# Nanobody substitutions against a ThiS family protein

Our target is a ThiS family protein from Planctomycetaceae.

Target sequence: MPRVFIPPHVRRLVDGQKQIEVEGSTVEKLVSNLDAQYPGVREVLCLDGALKPGLAVAVDGSMSNRGLHQSVKQESEVHFLPAVGGG

Starting nanobody, numbered sequentially along the chain: QVQLQESGGGLVQAGGSLRLSCTYSGQPSDIGFMGWFRQAPGKERETVATIFVEKGITQYADAVKGRFTISRDNAKDTVYLEMNSLKPEDTAVYYCASGPDPTDLSAYKNWGQGTQVTVSS

Predicted starting complex, target first:
Amino acid sequence: MPRVFIPPHVRRLVDGQKQIEVEGSTVEKLVSNLDAQYPGVREVLCLDGALKPGLAVAVDGSMSNRGLHQSVKQESEVHFLPAVGGG
Amino acid sequence: QVQLQESGGGLVQAGGSLRLSCTYSGQPSDIGFMGWFRQAPGKERETVATIFVEKGITQYADAVKGRFTISRDNAKDTVYLEMNSLKPEDTAVYYCASGPDPTDLSAYKNWGQGTQVTVSS
Repeated sequence: MPRVFIPPHVRRLVDGQKQIEVEGSTVEKLVSNLDAQYPGVREVLCLDGALKPGLAVAVDGSMSNRGLHQSVKQESEVHFLPAVGGG
Repeated sequence: QVQLQESGGGLVQAGGSLRLSCTYSGQPSDIGFMGWFRQAPGKERETVATIFVEKGITQYADAVKGRFTISRDNAKDTVYLEMNSLKPEDTAVYYCASGPDPTDLSAYKNWGQGTQVTVSS
């Protein structure tokens, strides 16, 4: 299962966990499955069907420009990080 | 508690390259993110590049994307900024800093003294 690293401002919604293994083949599915287990996660990470403004996702050490559509592999590491600039 | 020292600045022609180094010491457990920032005369300090130290995840300002590369060498406690295809508008004092949040400059509590980069046309 992909390993999702929980940003500090979200950790109270997930019982203080720093990382959670979650099933999903895209970032969107990971967020949906996290929210199903821990209600409120989607609202904190997303707005209007996308990641919140100023939030980006990195998969396997690389920042993505695809947001929720980003594909993930079975053993992927996924980070939600504040976005620097327009990149 | 974390001390930072920049080096590698200088004068270079437009189109040229430089590599900046930032050596850090102290309590590395307080280092979450490191970054390169720059300040040109009369302008506010701006983010150039950041790295999430634990995982090596990098981000860049749009103005430098594709030209600059941030990297780290854990064995030497050093973060680098490789600057290629330099332009006169890249002229600034470059600062290295560390902090817990890559998007909040006020959260960057540990700053180096800066190194001057001057790009001539």

Every structure here is predicted, and every outcome is computed from those structures rather than measured.

## F33K, T58I and T103S

As a result of F33K, T58I and T103S, much predicted affinity is lost. In the starting design, the binder's Thr103 in CDR3 rests on target Pro82, while its Phe33 and Thr58 graze target Leu81 and Met63. The variant has no reliable pose, and we cannot separate the three substitutions.

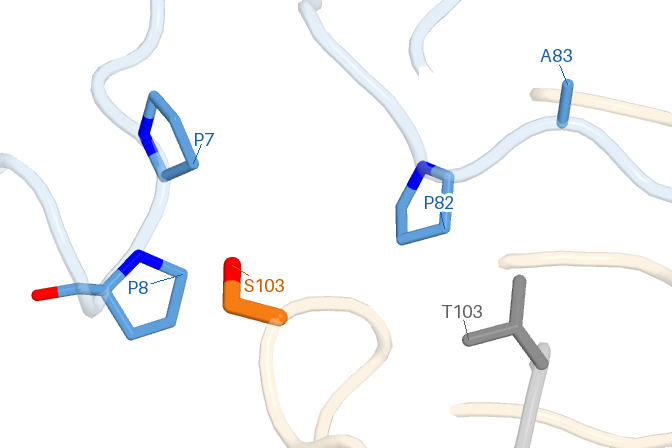
T103S near target Pro7, Pro8, Pro82 and Ala83, overlaid on the earlier pose, with the old side chain gray, the new one orange and target residues blue. The close-ups each come from a single predicted structure, whose polar contacts are dashed; the description keeps to bonds found in a majority of the models.

## F52D

After F52D, the binder likely binds far more loosely. Its Phe52, in CDR2, only brushes target His79, yet aspartate leaves no credible complex. Perhaps a charge is costly to bury here, or the ring supports the loop.

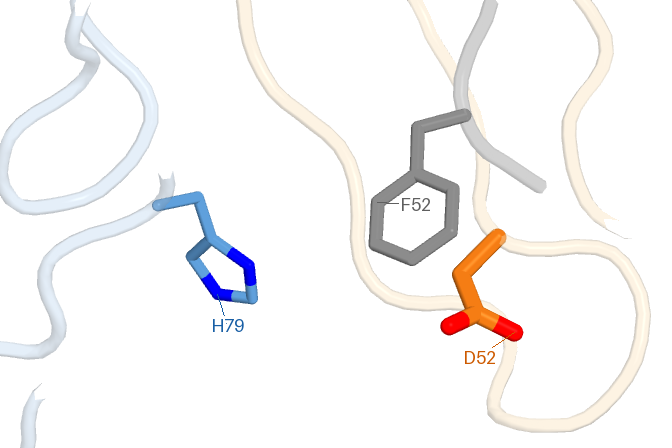
F52D beside target His79.

## K55I

The prediction for K55I is a gain. The binder's Lys55, in CDR2, forms a salt bridge with target Glu77 and lies against His79. Isoleucine gives up the bridge and keeps the packing.

Around it, binder Phe33 picks up target Pro82, and binder Phe52 and Glu54 engage His79 through packing and a hydrogen bond, although binder Ile57 loses target Ala58 and Leu81. We can infer that this snugger fit outweighs the charge pair. This becomes the best design so far.

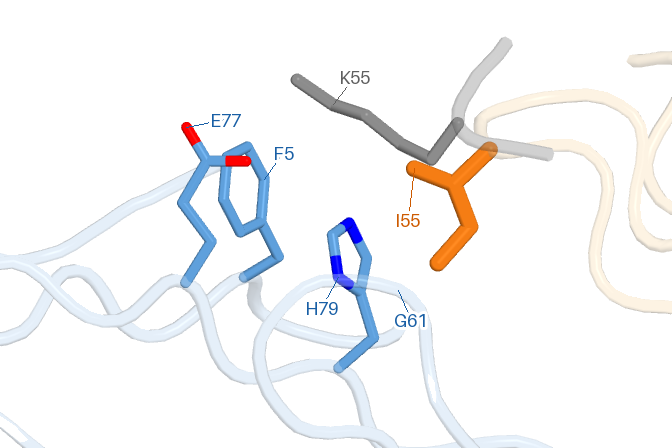
K55I with target Phe5, Glu77 and His79.

## D30S, F52L and D104S

With D30S, F52L and D104S, predicted affinity is far lower than for the K55I design, and no dependable pose emerges. Neither binder aspartate has a steady target contact, whereas Phe52 now covers target His79 and Leu81. Shrinking that ring might matter, but so might removing two charges.

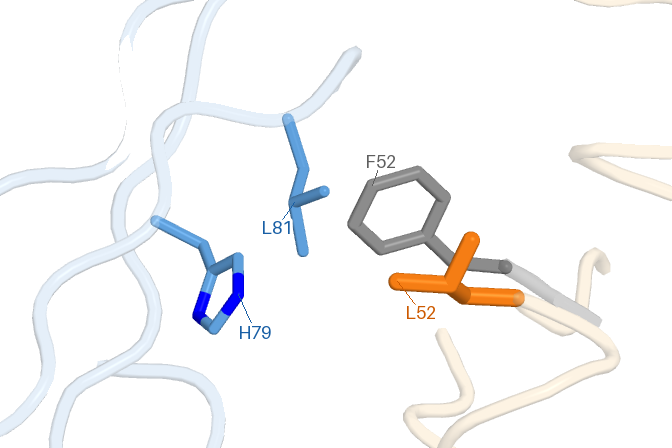
F52L beside target His79 and Leu81.

## I55F, P100L and D104S

I55F, P100L and D104S together cost a great deal of expected affinity. Of the three original binder residues, only Ile55 steadily touches the target, at His79. The other two lie in CDR3, where replacing a proline could change the loop's shape. Without a trustworthy pose, the cause stays open.

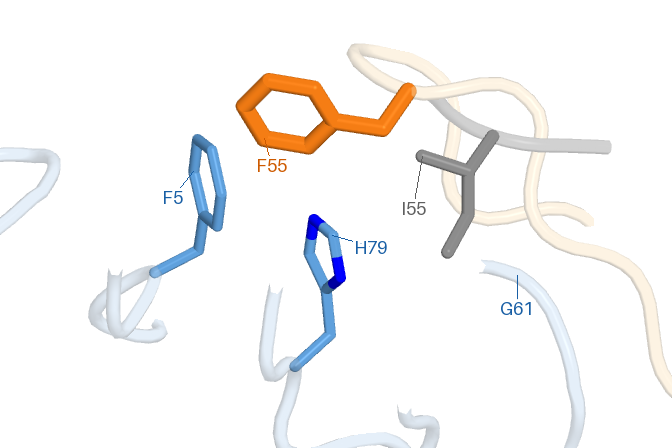
I55F with target Phe5, Gly61 and His79.

## I55R

After I55R, binding is likely much weaker. Arginine could in principle pair with target Glu77, as lysine did, but no convincing complex forms. Both positive side chains tried here trail isoleucine, suggesting that the spot beside target His79 prefers a nonpolar partner.

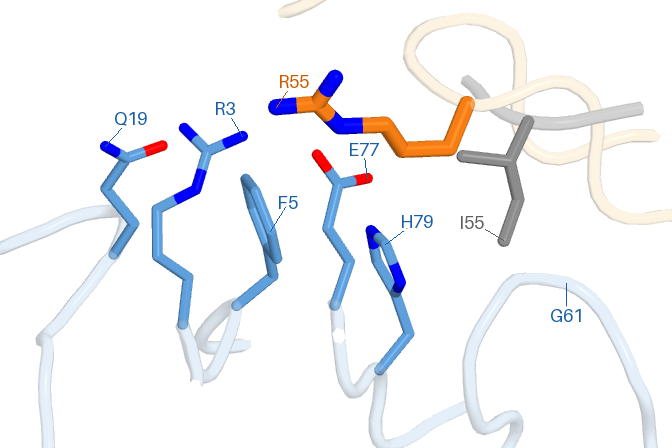
I55R with target Arg3, Phe5, Glu77 and His79.

## G32E, F33L and I55F

The computed verdict on G32E, F33L and I55F is a loss, with a shifted pose. In CDR1, the binder's new Glu32 just reaches target Pro8 and Arg11, and Leu33 keeps Pro82 but lets go of Leu81. Binder Phe55 spans target Phe5 and His79, and Ile57 gains packing.

Against that, the hydrogen bond from binder Glu54 to His79 disappears, as does some CDR3 packing on target Pro82 and Val84. The trade seems unfavorable overall.

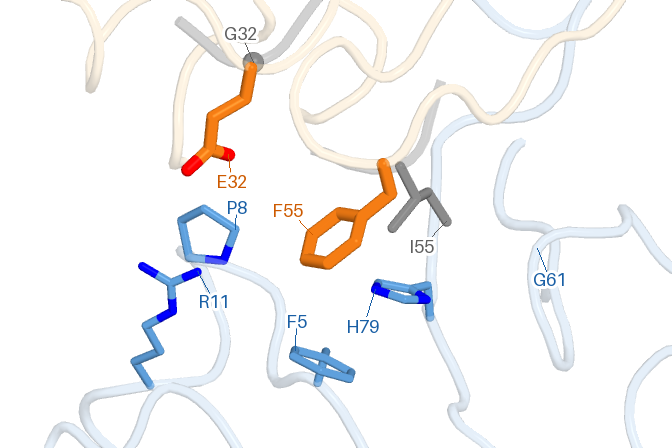
I55F and G32E with target Phe5, Pro8, Arg11 and His79.

## F33L

With F33L alone, modelled affinity falls far below the best design so far. The binder's Phe33 lies across target Leu81 and Pro82, and leucine yields no settled pose. In this setting, the smaller side chain may not fill the space well enough.

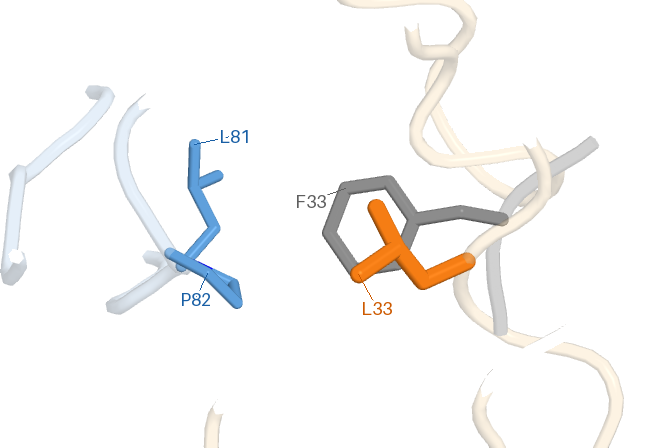
F33L beside target Leu81 and Pro82.

## I57Q

As a result of I57Q, predicted affinity drops sharply, and the complex becomes uncertain. The binder's Ile57, in CDR2, sits against target Gly61 and Met63. That surface probably offers little to repay a polar amide for the water it must shed.

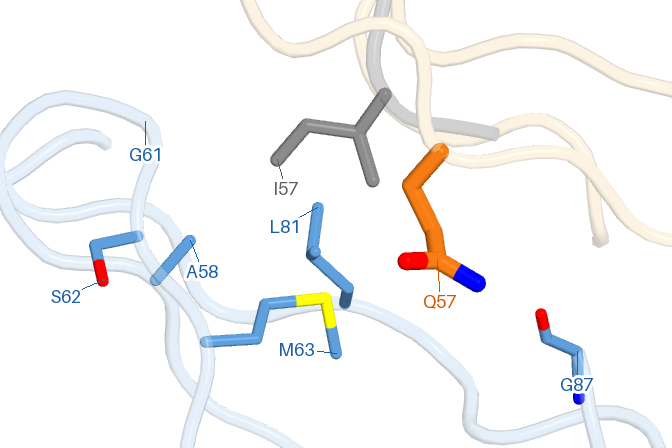
I57Q with target Ala58, Gly61, Met63 and Leu81.

## F52D with Ile55 in place

After F52D, this time in the K55I design, the binder again likely binds far more loosely, with no reliable pose. Here the discarded ring covers both target His79 and Leu81. Two losses in two settings suggest that this patch does not welcome a short, charged side chain.

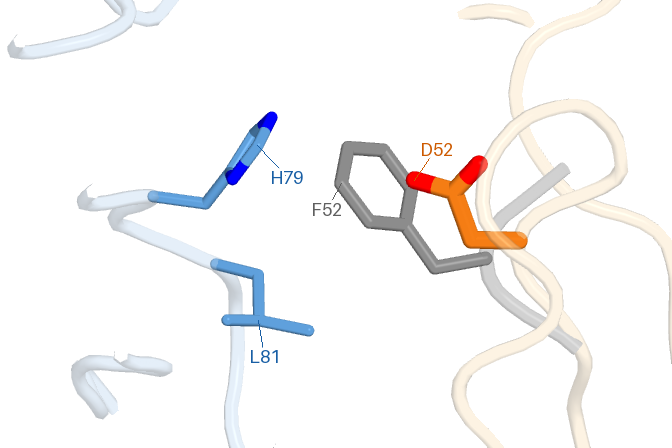
F52D near target His79 and Leu81, overlaid on the earlier pose.

## I55H, I57L and D101Y

The prediction for I55H, I57L and D101Y is a large loss. All three alter existing binder contacts: Ile55 on target His79, Ile57 on Gly61 and Met63, and Asp101 on Pro82. Polarity, branching and bulk change at once, and no credible pose tells us which matters.

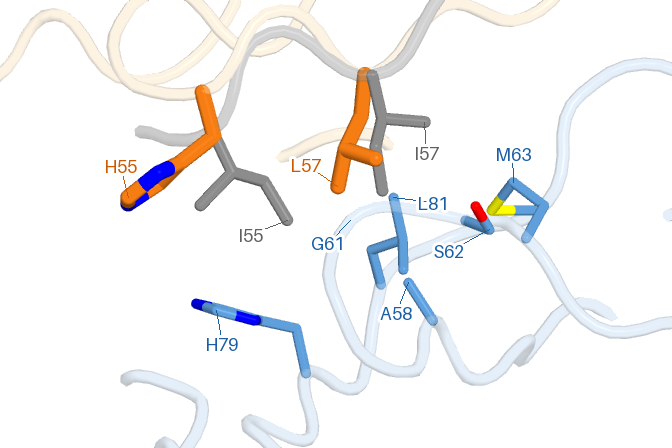
I57L and I55H near target Gly61, Met63 and His79, overlaid on the earlier pose.

## E54D, I55Y and D101G

For E54D, I55Y and D101G, expected affinity is much lower, and the placement is unresolved. Shortening binder Glu54 could break its hydrogen bond to target His79, tyrosine brings a bulky, hydroxyl-bearing ring beside that same histidine, and glycine removes the side chain touching target Pro82. Any could contribute.

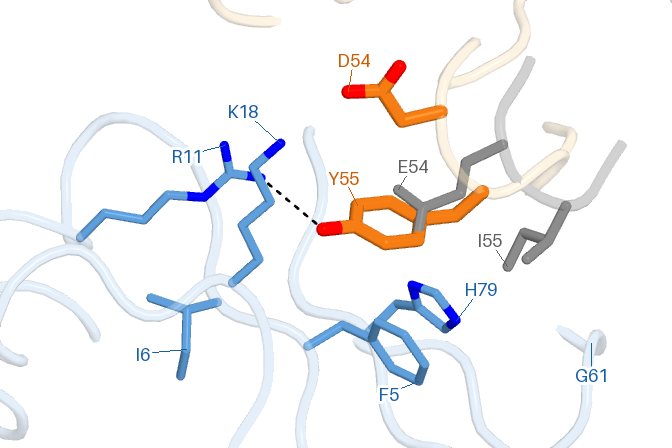
I55Y and E54D with target Phe5, Arg11, Lys18 and His79.

## F52L, I55F and T58S

As a result of F52L, I55F and T58S, predicted affinity is gained. The binder's Phe55 contacts target Phe5 as well as His79, while its smaller Leu52 only skims His79 and Ser58 grazes Met63. Binder Ile57 adds target Ala58 and His79, and Thr103 adds Pro82. The Glu54 hydrogen bond goes, along with binder Phe33's packing on Pro82 and Thr47's on Val84.

One reading is that CDR2 fits better with its ring at position 55 than at 52. But F52L and I55F have each appeared in losing combinations, so the credit belongs to the set. We carry all three forward as the best design so far.

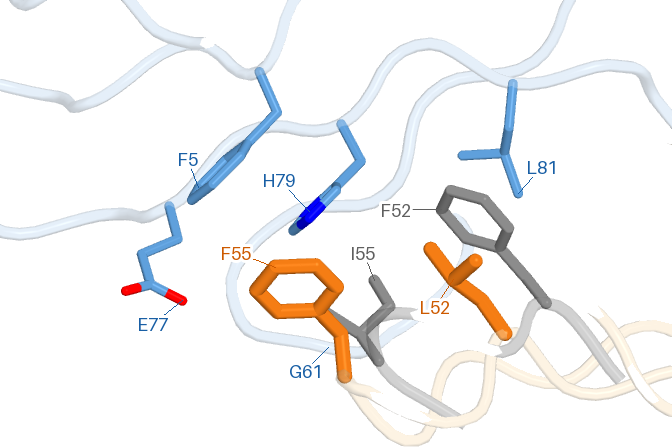
I55F and F52L with target Phe5, His79 and Leu81.

## F33L with Leu52, Phe55 and Ser58 in place

After F33L in this new setting, binding is likely much looser. The binder's Phe33 was only grazing target Leu81, and leucine does settle on Pro82. But the pose shifts: despite new contacts with target Leu81 and Val84, binder Ile57 loses Ala58 and Met63, and binder Gln59 loses Ala83. The local gain may come at the expense of CDR2's fit.

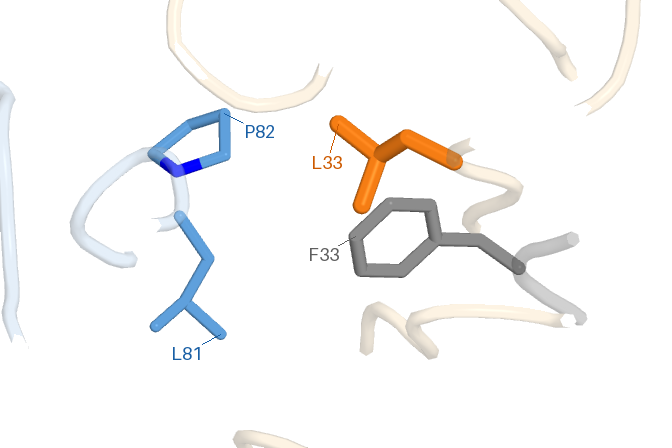
F33L next to target Leu81 and Pro82.

## G56Y, I57L and Q59V

The modelled result for G56Y, I57L and Q59V is a loss, in a different pose. The binder's Gln59 had hydrogen-bonded to the backbone of target Pro82 and Val84, which a valine side chain cannot do.

Val59 instead takes over target Ala58, Gly61, Met63 and Leu81 from binder position 57, where leucine retains only His79. Binder Tyr56 finds no steady partner. Losing the hydrogen bonds plausibly unseats the binder, though this step does not isolate that effect.

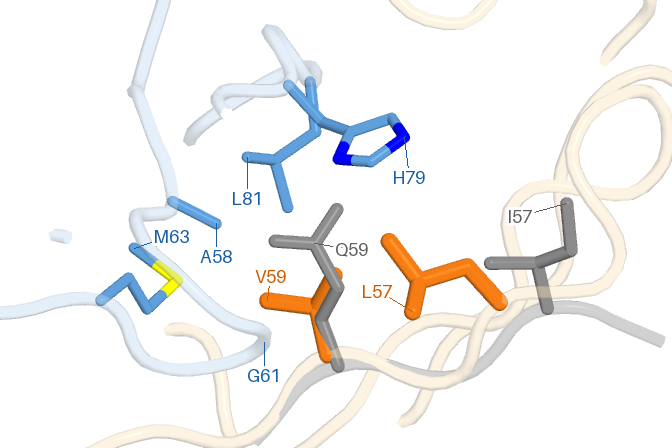
Q59V and I57L with target Ala58, Met63, His79 and Leu81, the old binder overlaid on the new pose.

## F55Y, D101G and T103H

With F55Y, D101G and T103H, computed affinity is far below the best design so far. The binder gains a hydroxyl on the ring facing target Phe5 and His79, loses a side chain grazing Pro82, and puts histidine where Thr103 meets Pro82 and Val84. No dependable pose remains to apportion the blame.

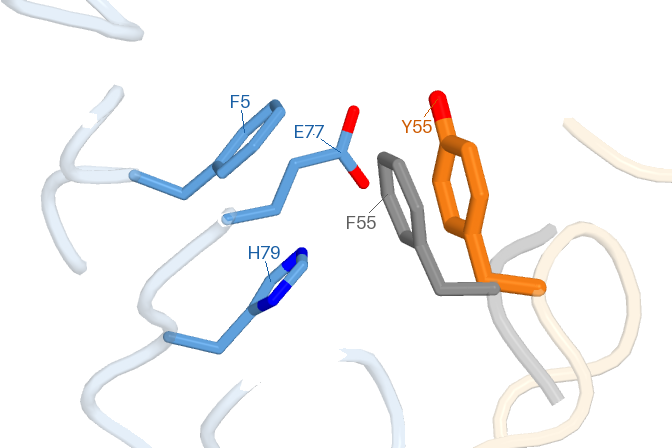
F55Y near target Phe5, Glu77 and His79, overlaid on the earlier pose.

## G32E

As a result of G32E, predicted affinity is lost. The binder's Gly32 has no steady target contact, and glutamate adds a salt bridge to target Arg11, so the contacts do not explain the loss. Giving up glycine's backbone freedom might cost more than one charge pair returns.

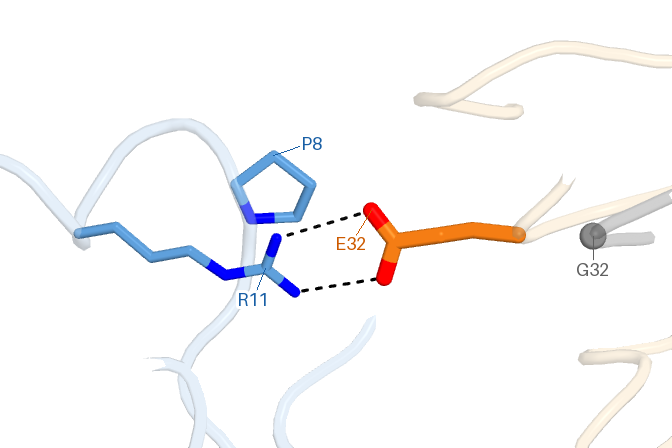
G32E with target Pro8 and Arg11.

## F33L, F55L and D101Q

After F33L, F55L and D101Q, the binder likely binds far less tightly, with no clear pose. It loses the ring that meets target Phe5 and His79, and changes two residues lightly touching Leu81 and Pro82. F33L alone already does badly here, so we learn little about the other two.

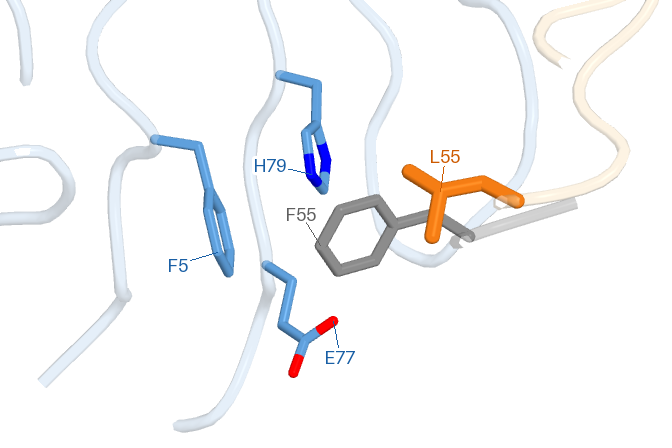
F55L with target Phe5, Glu77 and His79.

## G32E, F33L and P100L

The prediction for G32E, F33L and P100L is a gain. The binder's Glu32 now forms salt bridges with both target Arg11 and Lys18. Its Leu33 and Leu100 both press on target Pro82, where Pro100 had no steady contact. Binder Leu105 reaches target His9, Leu52 firms up on His79 and Thr47 regains Val84, while Pro102 leaves Pro82 and Val84, and Ile57 leaves Met63.

Notice that G32E and F33L each lose when made alone in this same design. Leu100 may reshape CDR3 so that they fit, but it is never tested alone. We keep all three.

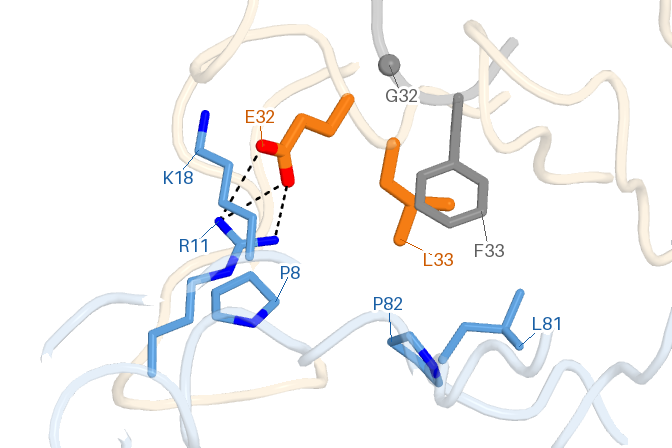
G32E and F33L with target Arg11, Lys18, Leu81 and Pro82.

## The resulting design

This last variant is the best overall, carrying G32E, F33L, F52L, K55F, T58S and P100L. It is predicted to bind far better than the start, with moderate confidence in the modelled interface.

Final sequence: QVQLQESGGGLVQAGGSLRLSCTYSGQPSDIELMGWFRQAPGKERETVATILVEFGISQYADAVKGRFTISRDNAKDTVYLEMNSLKPEDTAVYYCASGLDPTDLSAYKNWGQGTQVTVSS

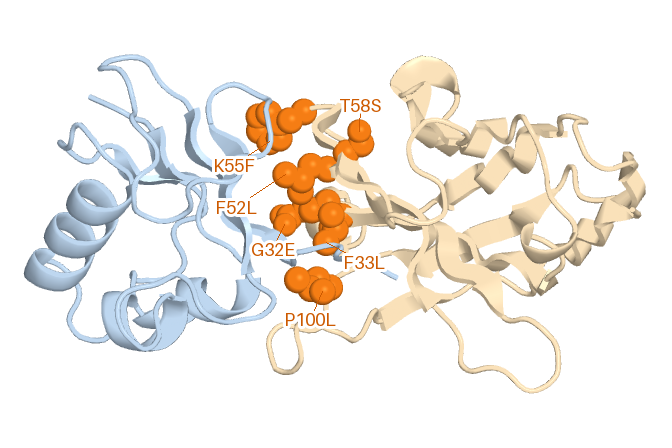
The whole final complex, with the target pale blue, the binder pale orange and side chains that differ from the start as orange spheres.

## What this target wants

The predictions favor nonpolar cover over target Phe5, Ala58, Gly61, His79 and Leu81. In the binder, that means a hydrophobic residue at 52, isoleucine at 57, and isoleucine or, with Leu52 and Ser58, phenylalanine at 55. They also favor keeping binder Gln59 for its hydrogen bonds to the backbone of target Pro82 and Val84, with binder Thr47 and Thr50 against Val84 and Asp62 against Gly86.

Binder leucines at 33 and 100 on target Pro82, and glutamate at 32 facing Arg11 and Lys18, are favored as a group. The predictions disfavor Glu32 or Leu33 alone, aspartate at 52, a positive charge at 55 and glutamine at 57. A salt bridge by itself is no guarantee, so judge each substitution together with its neighbors.